Student: The target is a bacterial AMP-binding enzyme C-terminal domain-containing protein.

Target sequence: MIISGGENIYCAELENAIAEHPWVREVAVIGRPDERWGQVPVAVVAVAPEGGLSLRELTGFLTGRLASFKLPKDLVVLPGLPRNAGGKVDKGVLRAQDEASAPAPA

Starting minibinder, 85 residues: SNRAAFRAYSRDRLLRRLVVAASDLINLEEIAAINRRRVARNRREHGRVSEAQREAERARMQRIQSMRRDELLQFLAVRDLLRAQ

Structure prediction before any mutation:
Amino acid sequence: MIISGGENIYCAELENAIAEHPWVREVAVIGRPDERWGQVPVAVVAVAPEGGLSLRELTGFLTGRLASFKLPKDLVVLPGLPRNAGGKVDKGVLRAQDEASAPAPA
Amino acid sequence: SNRAAFRAYSRDRLLRRLVVAASDLINLEEIAAINRRRVARNRREHGRVSEAQREAERARMQRIQSMRRDELLQFLAVRDLLRAQ
């Protein structure tokens, strides 16, 4: 669960909606710390064909399927999503990678 | 000219900031509406709520309104910068 602007956003809801996109092979939604919102949703996907999905296209696809405040604020495309020993997507690894890749403040 | 290219780049950056601020205002209006409906539903279904719950509801709405005010101020500041260009 992500809390953004004091409102609950359930990762499974986003993941299920994003998985409906025909190019999305795998998806995981993580929360990214944000000074203003507390957290914002970040979509992490593996796609086929590789490199074919942009944030603008994804948010256009999701418009009307999800409330506007639930839309992902960023899209990370990977060749495949990391998995733990249980075979589930390892969101801990994804959060660590996202933190390490965060752009420096302007 | 380099000056014209720089001005166009700066204007594009400010326009992007304006769009983000407007989008955030729209999102906060949706959140406020959801919160109002939740409070009304809780009154209808439970009739009576504790003082602790009433205080939490008030604090949440106050936080939403503070975020709206901050986004509006940011929107107006960026708009004024664009008008000065």
């Amino acid at each position: 669960m992500i809390i953004s602007g004091g409102e609950n956003i359930y990762c499974a809801e986003l993941e299920n909606a994003i998985a409906e996109h025909p190019w999305v092979r795998e998806v995981a939604v993580i929360g990214r710390p944000d000074e203003r919102w507390g957290q914002v949703p970040v979509a992490v996907v593996a796609v086929a064909p590789e490199g074919g999905l942009s944030l603008r296209e994804l948010t256009g696809f999701l418009t009307g399927r999800l409330a506007s405040f639930k839309l992902p604020k960023d899209l990370v495309v990977l060749p495949g999503l990391p998995r733990n020993a249980g075979g589930k997507v390892d969101k801990g690894v994804l959060r660590a990678q996202d933190e390490a890749s965060a752009p420096a403040p302007a | 000219s380099n000056r014209a290219a720089f001005r166009a780049y700066s204007r594009d950056r400010l326009l992007r900031r304006l769009v983000v601020a407007a989008s955030d205002l729209i999102n906060l209006e949706e959140i406020a509406a959801i919160n109002r409906r939740r409070v009304a539903r809780n009154r209808r279904e439970h009739g009576r709520v504790s003082e602790a719950q009433r205080e939490a509801e008030r604090a949440r709405m106050q936080r939403i309104q503070s975020m709206r005010r901050d986004e509006l101020l940011q929107f107006l500041a960026v708009r004024d910068l664009l008008r000065a260009q």

Where is the site?

Tutor: Binder helices 2 and 3 cover the target's aromatic Trp37 and Phe69, alongside its polar Ser68 and charged Glu7, Arg36 and Lys73. All structures and binding outcomes here are computed, not measured. Each design is compared with the parent, the best so far.

Student: What does D70L do in helix 3?

Tutor: Predicted affinity falls. The binder's Asp70 has no stable target contact, and the leucine design cannot be placed reliably, so contacts don't explain the loss.

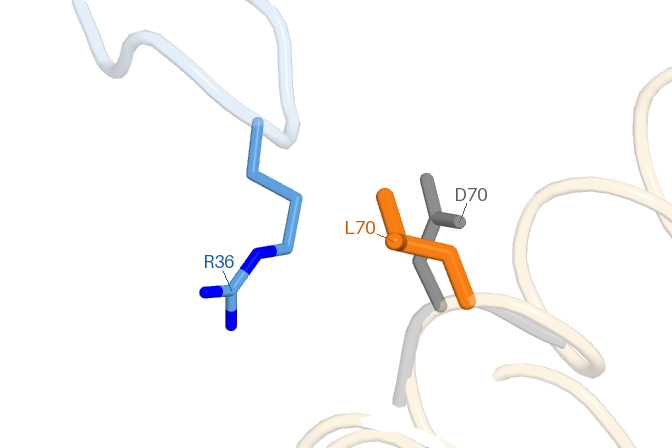
D70L near target Arg36, with the old side chain gray, the new one orange and target residues blue. The close-ups each come from a single predicted structure, whose polar contacts are dashed; some don't hold up in repeat predictions, and the text doesn't count them.

Student: And L28V, E30H and M67F?

Tutor: They are computed to be strongly unfavorable. In the parent, Leu28 and Met67 rest against target Trp37, while Glu30 hydrogen-bonds to the target backbone at Ser68 and Phe69. Any of these may suffer, but the new pose is uncertain.

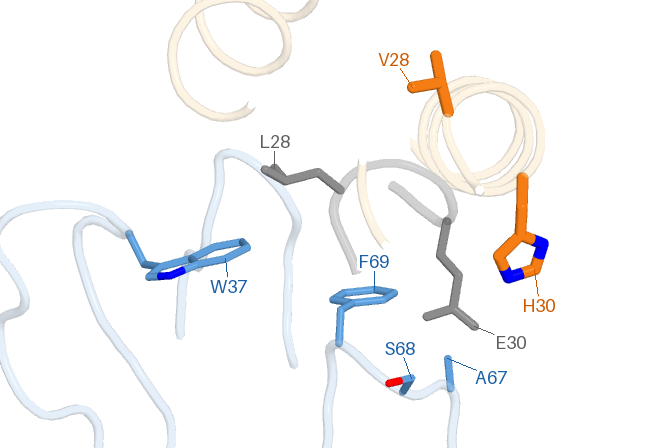
E30H and L28V overlaid on the parent's pose, with target Trp37, Ser68 and Phe69.

Student: What about D24E, I31M and N35K in helix 2?

Tutor: Predicted affinity decreases sharply, leaving no dependable pose. The parent's Asp24 pairs with target Lys73, its Ile31 lies against target Glu7 and Phe69, and its Asn35 grazes that glutamate. Longer side chains may fit poorly here.

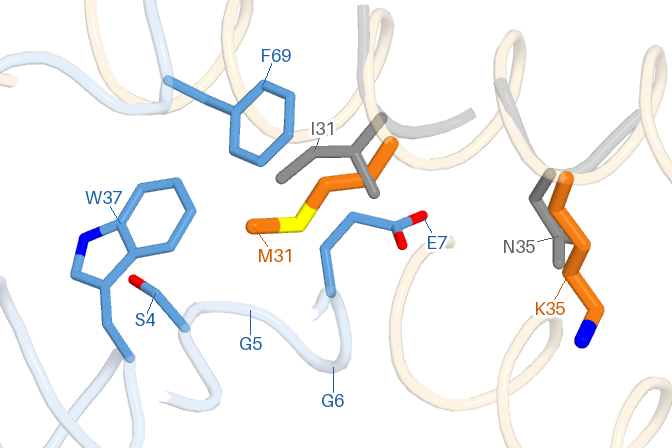
I31M and N35K overlaid on the parent's pose, with target Glu7, Trp37 and Phe69.

Student: How does R63E in helix 3 fare?

Tutor: It outperforms in silico and becomes the parent. Binder Arg63 brushes target Arg36, whereas glutamate makes no lasting contact, so relief of charge repulsion is a plausible cause. Elsewhere, binder Asp24 gains a salt bridge to target Arg36, and binder Asn27 meets target Trp37.

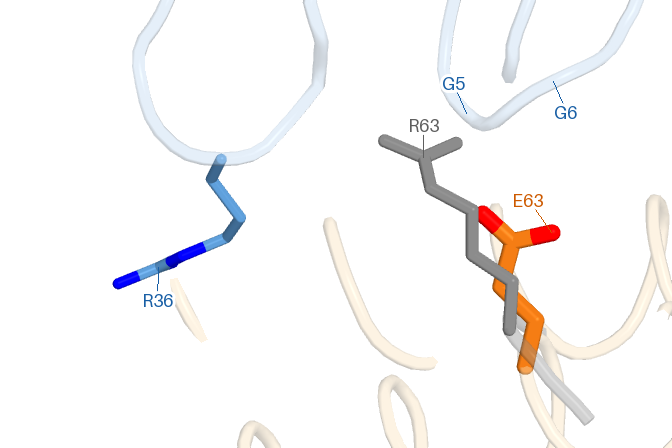
R63E with target Gly5, Gly6 and Arg36.

Student: And I26L in helix 2?

Tutor: Predicted affinity falls steeply. Binder Ile26 only skims target Ser68, yet with leucine the pose becomes uncertain. Side-chain branching may matter, though so light a contact doesn't explain the loss.

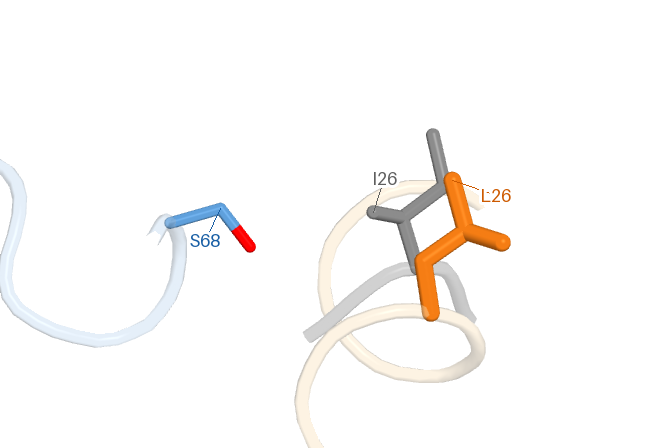
I26L overlaid on the parent's pose, beside target Ser68.

Student: What does E30W do in that helix?

Tutor: It is predicted to be very harmful. Tryptophan still touches target Ala67 and hydrogen-bonds to target Ser68, but loses glutamate's bonds to the target backbone at Ser68 and Phe69. A carboxylate can accept hydrogen bonds from backbone amides, a role an indole probably cannot fill.

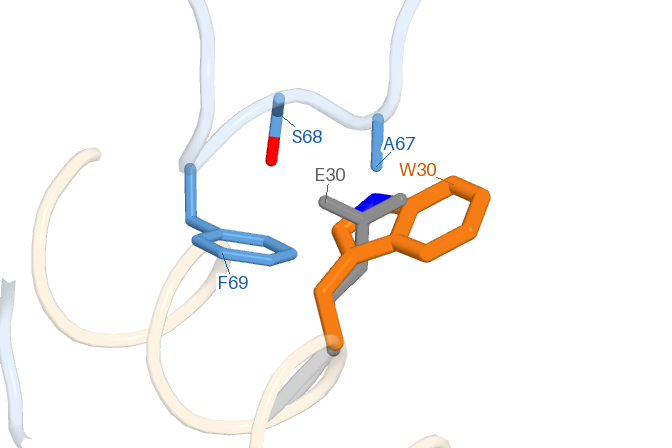
E30W with target Ala67, Ser68 and Phe69.

Student: How about R17T, I31M, E71D and Q74I?

Tutor: This design underperforms badly in silico, with no trustworthy pose. The parent's Ile31 touches both target aromatics and its Glu71 pairs with target Arg36; the other two positions lack steady contacts. I31M again accompanies a loss, but is not isolated.

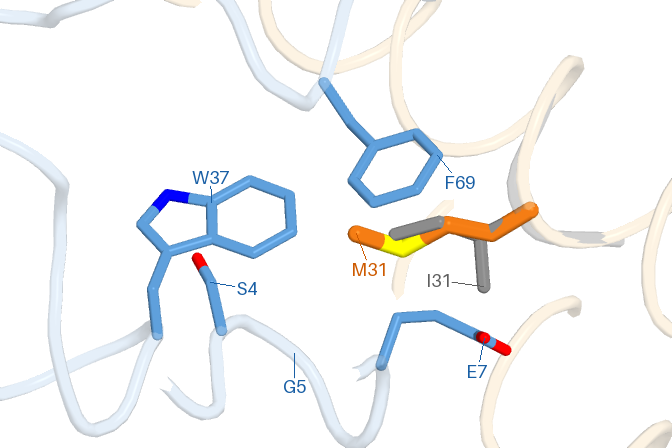
I31M with target Glu7, Trp37 and Phe69.

Student: And R13Q, I34A, A40E and Q74D?

Tutor: Predicted affinity decreases. Alanine at binder position 34 gives up isoleucine's packing against target Phe69, and binder Glu30 loses some packing too. That may outweigh the new salt bridge from binder Asp74 to target Arg36. The other two positions stay out of steady contact.

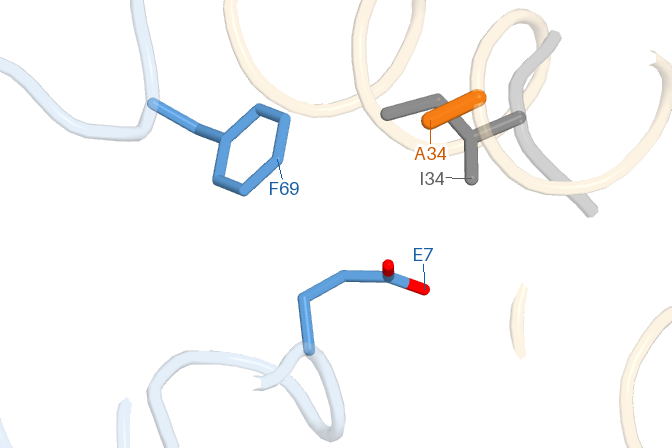
I34A with target Glu7 and Phe69.

Student: What happens with I26L, R60K and Q74F?

Tutor: The set is computed to be highly unfavorable, and its pose is unresolved. The parent's Arg60 bridges to target Glu7 and bonds to the backbone of target Gly5, which lysine may struggle to do simultaneously. However, I26L alone could account for the loss.

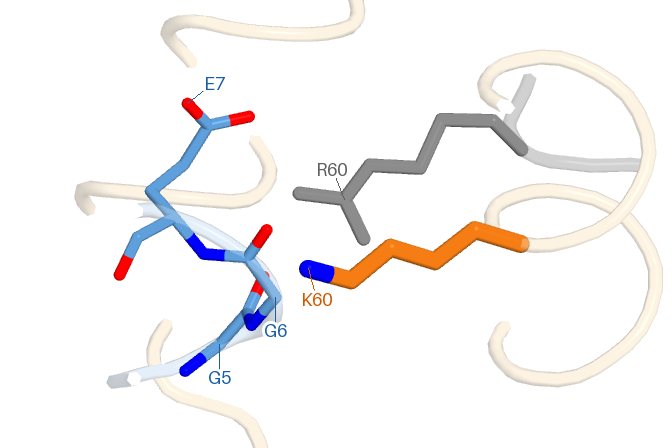
R60K overlaid on the parent's pose, with target Gly5, Gly6 and Glu7.

Student: What about R16D, N27G and D70E?

Tutor: Predicted affinity rises greatly, and this becomes the parent. Binder Arg16 has no stable contact, but aspartate reaches target Leu55 and Arg56, forming a salt bridge with the latter. Glycine surrenders the hydrogen bonds and aromatic packing of binder Asn27, while binder Glu70 now leans on target Arg36.

The pose shifts, also bringing binder Asp12 and Leu15 against target Arg56. Charge reversal and the room left by glycine may together let helix 2 reach this target helix, though no single replacement can be credited.

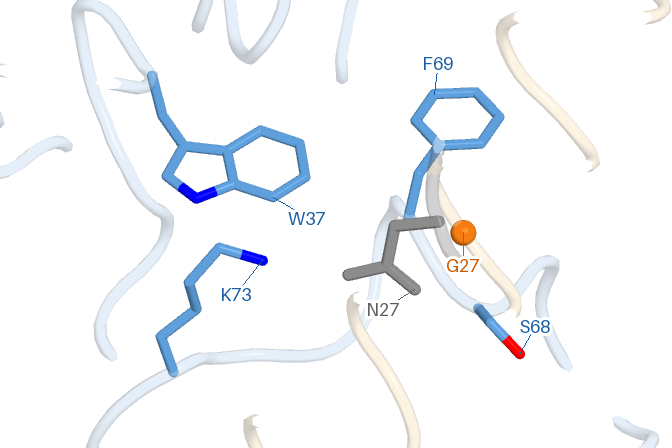
N27G with target Trp37, Ser68, Phe69 and Lys73.

Student: How does R38Y in helix 2 fare?

Tutor: It is predicted to be severely harmful. Binder Arg38 forms a salt bridge with target Glu7. Neutral tyrosine cannot, which may be why no reliable pose emerges.

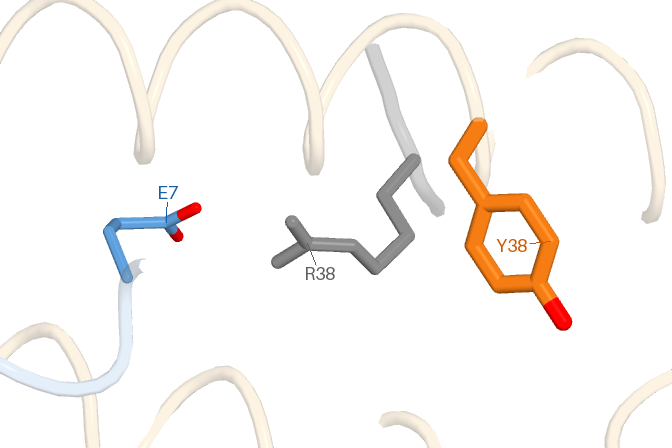
R38Y overlaid on the parent's pose, beside target Glu7.

Student: And D16M?

Tutor: Predicted affinity falls a long way, and the placement becomes uncertain. Binder Asp16 engages both the charge and the backbone of target Arg56. Methionine is uncharged, suggesting that the carboxylate matters here.

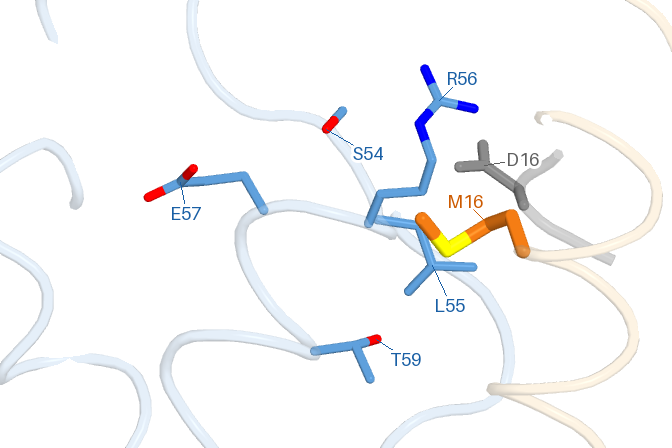
D16M overlaid on the parent's pose, with target Leu55, Arg56 and Thr59.

Student: What happens with R13E, V19M, E71D and Q74D?

Tutor: Predicted affinity increases, and all four carry forward. Binder Val19 touches target Arg56 and Thr59; the longer methionine also reaches target Leu55. The salt bridge to target Arg36 passes from binder position 71 to Asp74, while position 13 still has no steady contact. Added packing and negative charge may both help. E71D and Q74D also appear in losing designs, so neither guarantees a gain.

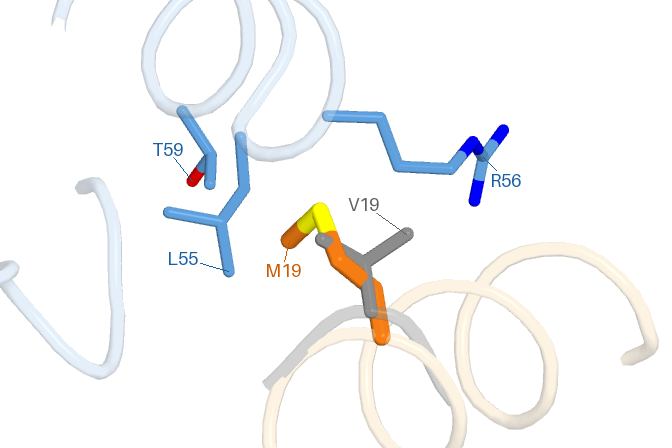
V19M with target Leu55, Arg56 and Thr59.

Student: What does reversing one of those, D71E, do?

Tutor: It is predicted to be harmless, with no clear gain, so the parent keeps Asp71. Aspartate only grazes target Arg36, whereas glutamate forms a salt bridge with it and hydrogen-bonds to target Trp37. Meanwhile, binder Arg17 loses its backbone bond to target Lys73 and approaches the like-charged Arg36, perhaps cancelling the benefit.

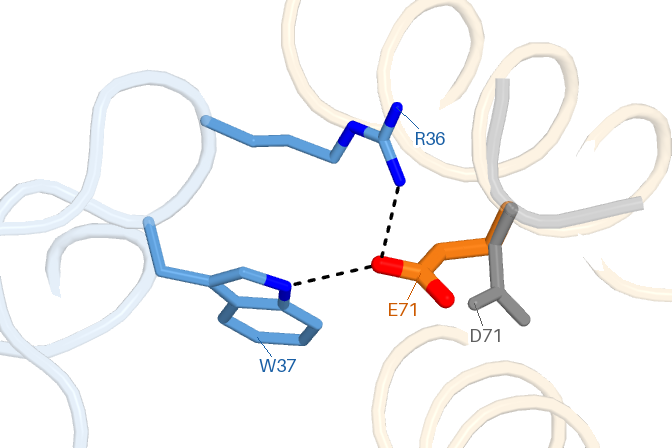
D71E with target Arg36 and Trp37.

Student: And D16P, E30M, I31Q and E70Q?

Tutor: The design underperforms by a wide margin in silico and cannot be placed confidently. It removes the acids facing target Arg56, Ser68 and Arg36, and puts a polar group where isoleucine meets the aromatics. Proline may also distort helix 2.

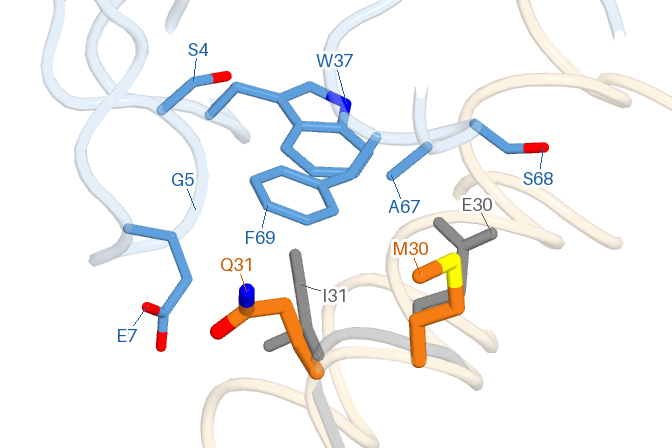
I31Q and E30M overlaid on the parent's pose, with target Trp37, Ser68 and Phe69.

Student: How about D12A, L15D and I31E?

Tutor: These are computed to be very unfavorable, again without a clear pose. The parent's Asp12 pairs with target Arg56, and its Leu15 rests against that arginine. Besides altering both, the design replaces hydrophobic Ile31 with an acid that target Glu7 might repel.

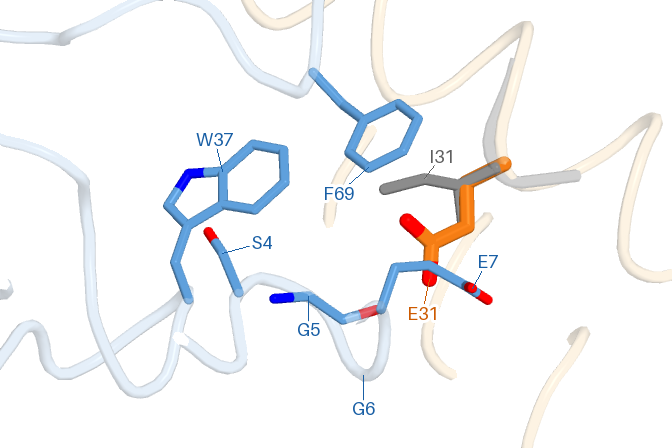
I31E overlaid on the parent's pose, with target Glu7, Trp37 and Phe69.

Student: Which design ranks highest overall?

Tutor: The one carrying R13E, R16D, V19M, N27G, R63E, D70E, E71D and Q74D. Its predicted affinity is far above the start's, and its interface is modelled confidently.

Its sequence: SNRAAFRAYSRDELLDRLMVAASDLIGLEEIAAINRRRVARNRREHGRVSEAQREAERARMQEIQSMRREDLLDFLAVRDLLRAQ

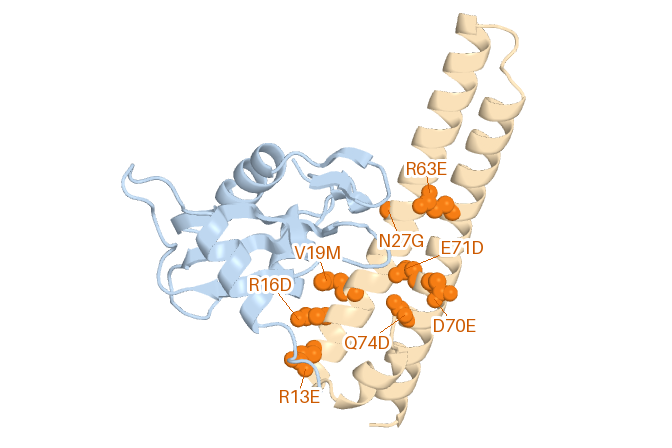
The final complex, with the target pale blue, the binder pale orange and side chains that differ from the start as orange spheres.

Student: So what does this target want from a binder?

Tutor: The predictions favor a hydrophobic center flanked by matched charges. Single replacements best support the binder's Asp16 facing target Arg56, Glu30 at the target's Ser68 and Phe69 backbone, Arg38 facing target Glu7, Ile26 beside target Ser68, and glutamate over arginine at 63.

Contacts and grouped replacements suggest keeping binder Leu28, Ile31, Ile34 and Met67 on the target's aromatics, with Met19 against its Leu55 and Arg60 by its Glu7. They also point to a small residue at binder position 27 and acids at 12, 24, 70 and 74, facing the target's basic residues. Either acid serves at 71.

In the binder, the predictions argue against neutralizing those charges, putting an aromatic at 30, making 31 polar, or assuming leucine can stand in for isoleucine.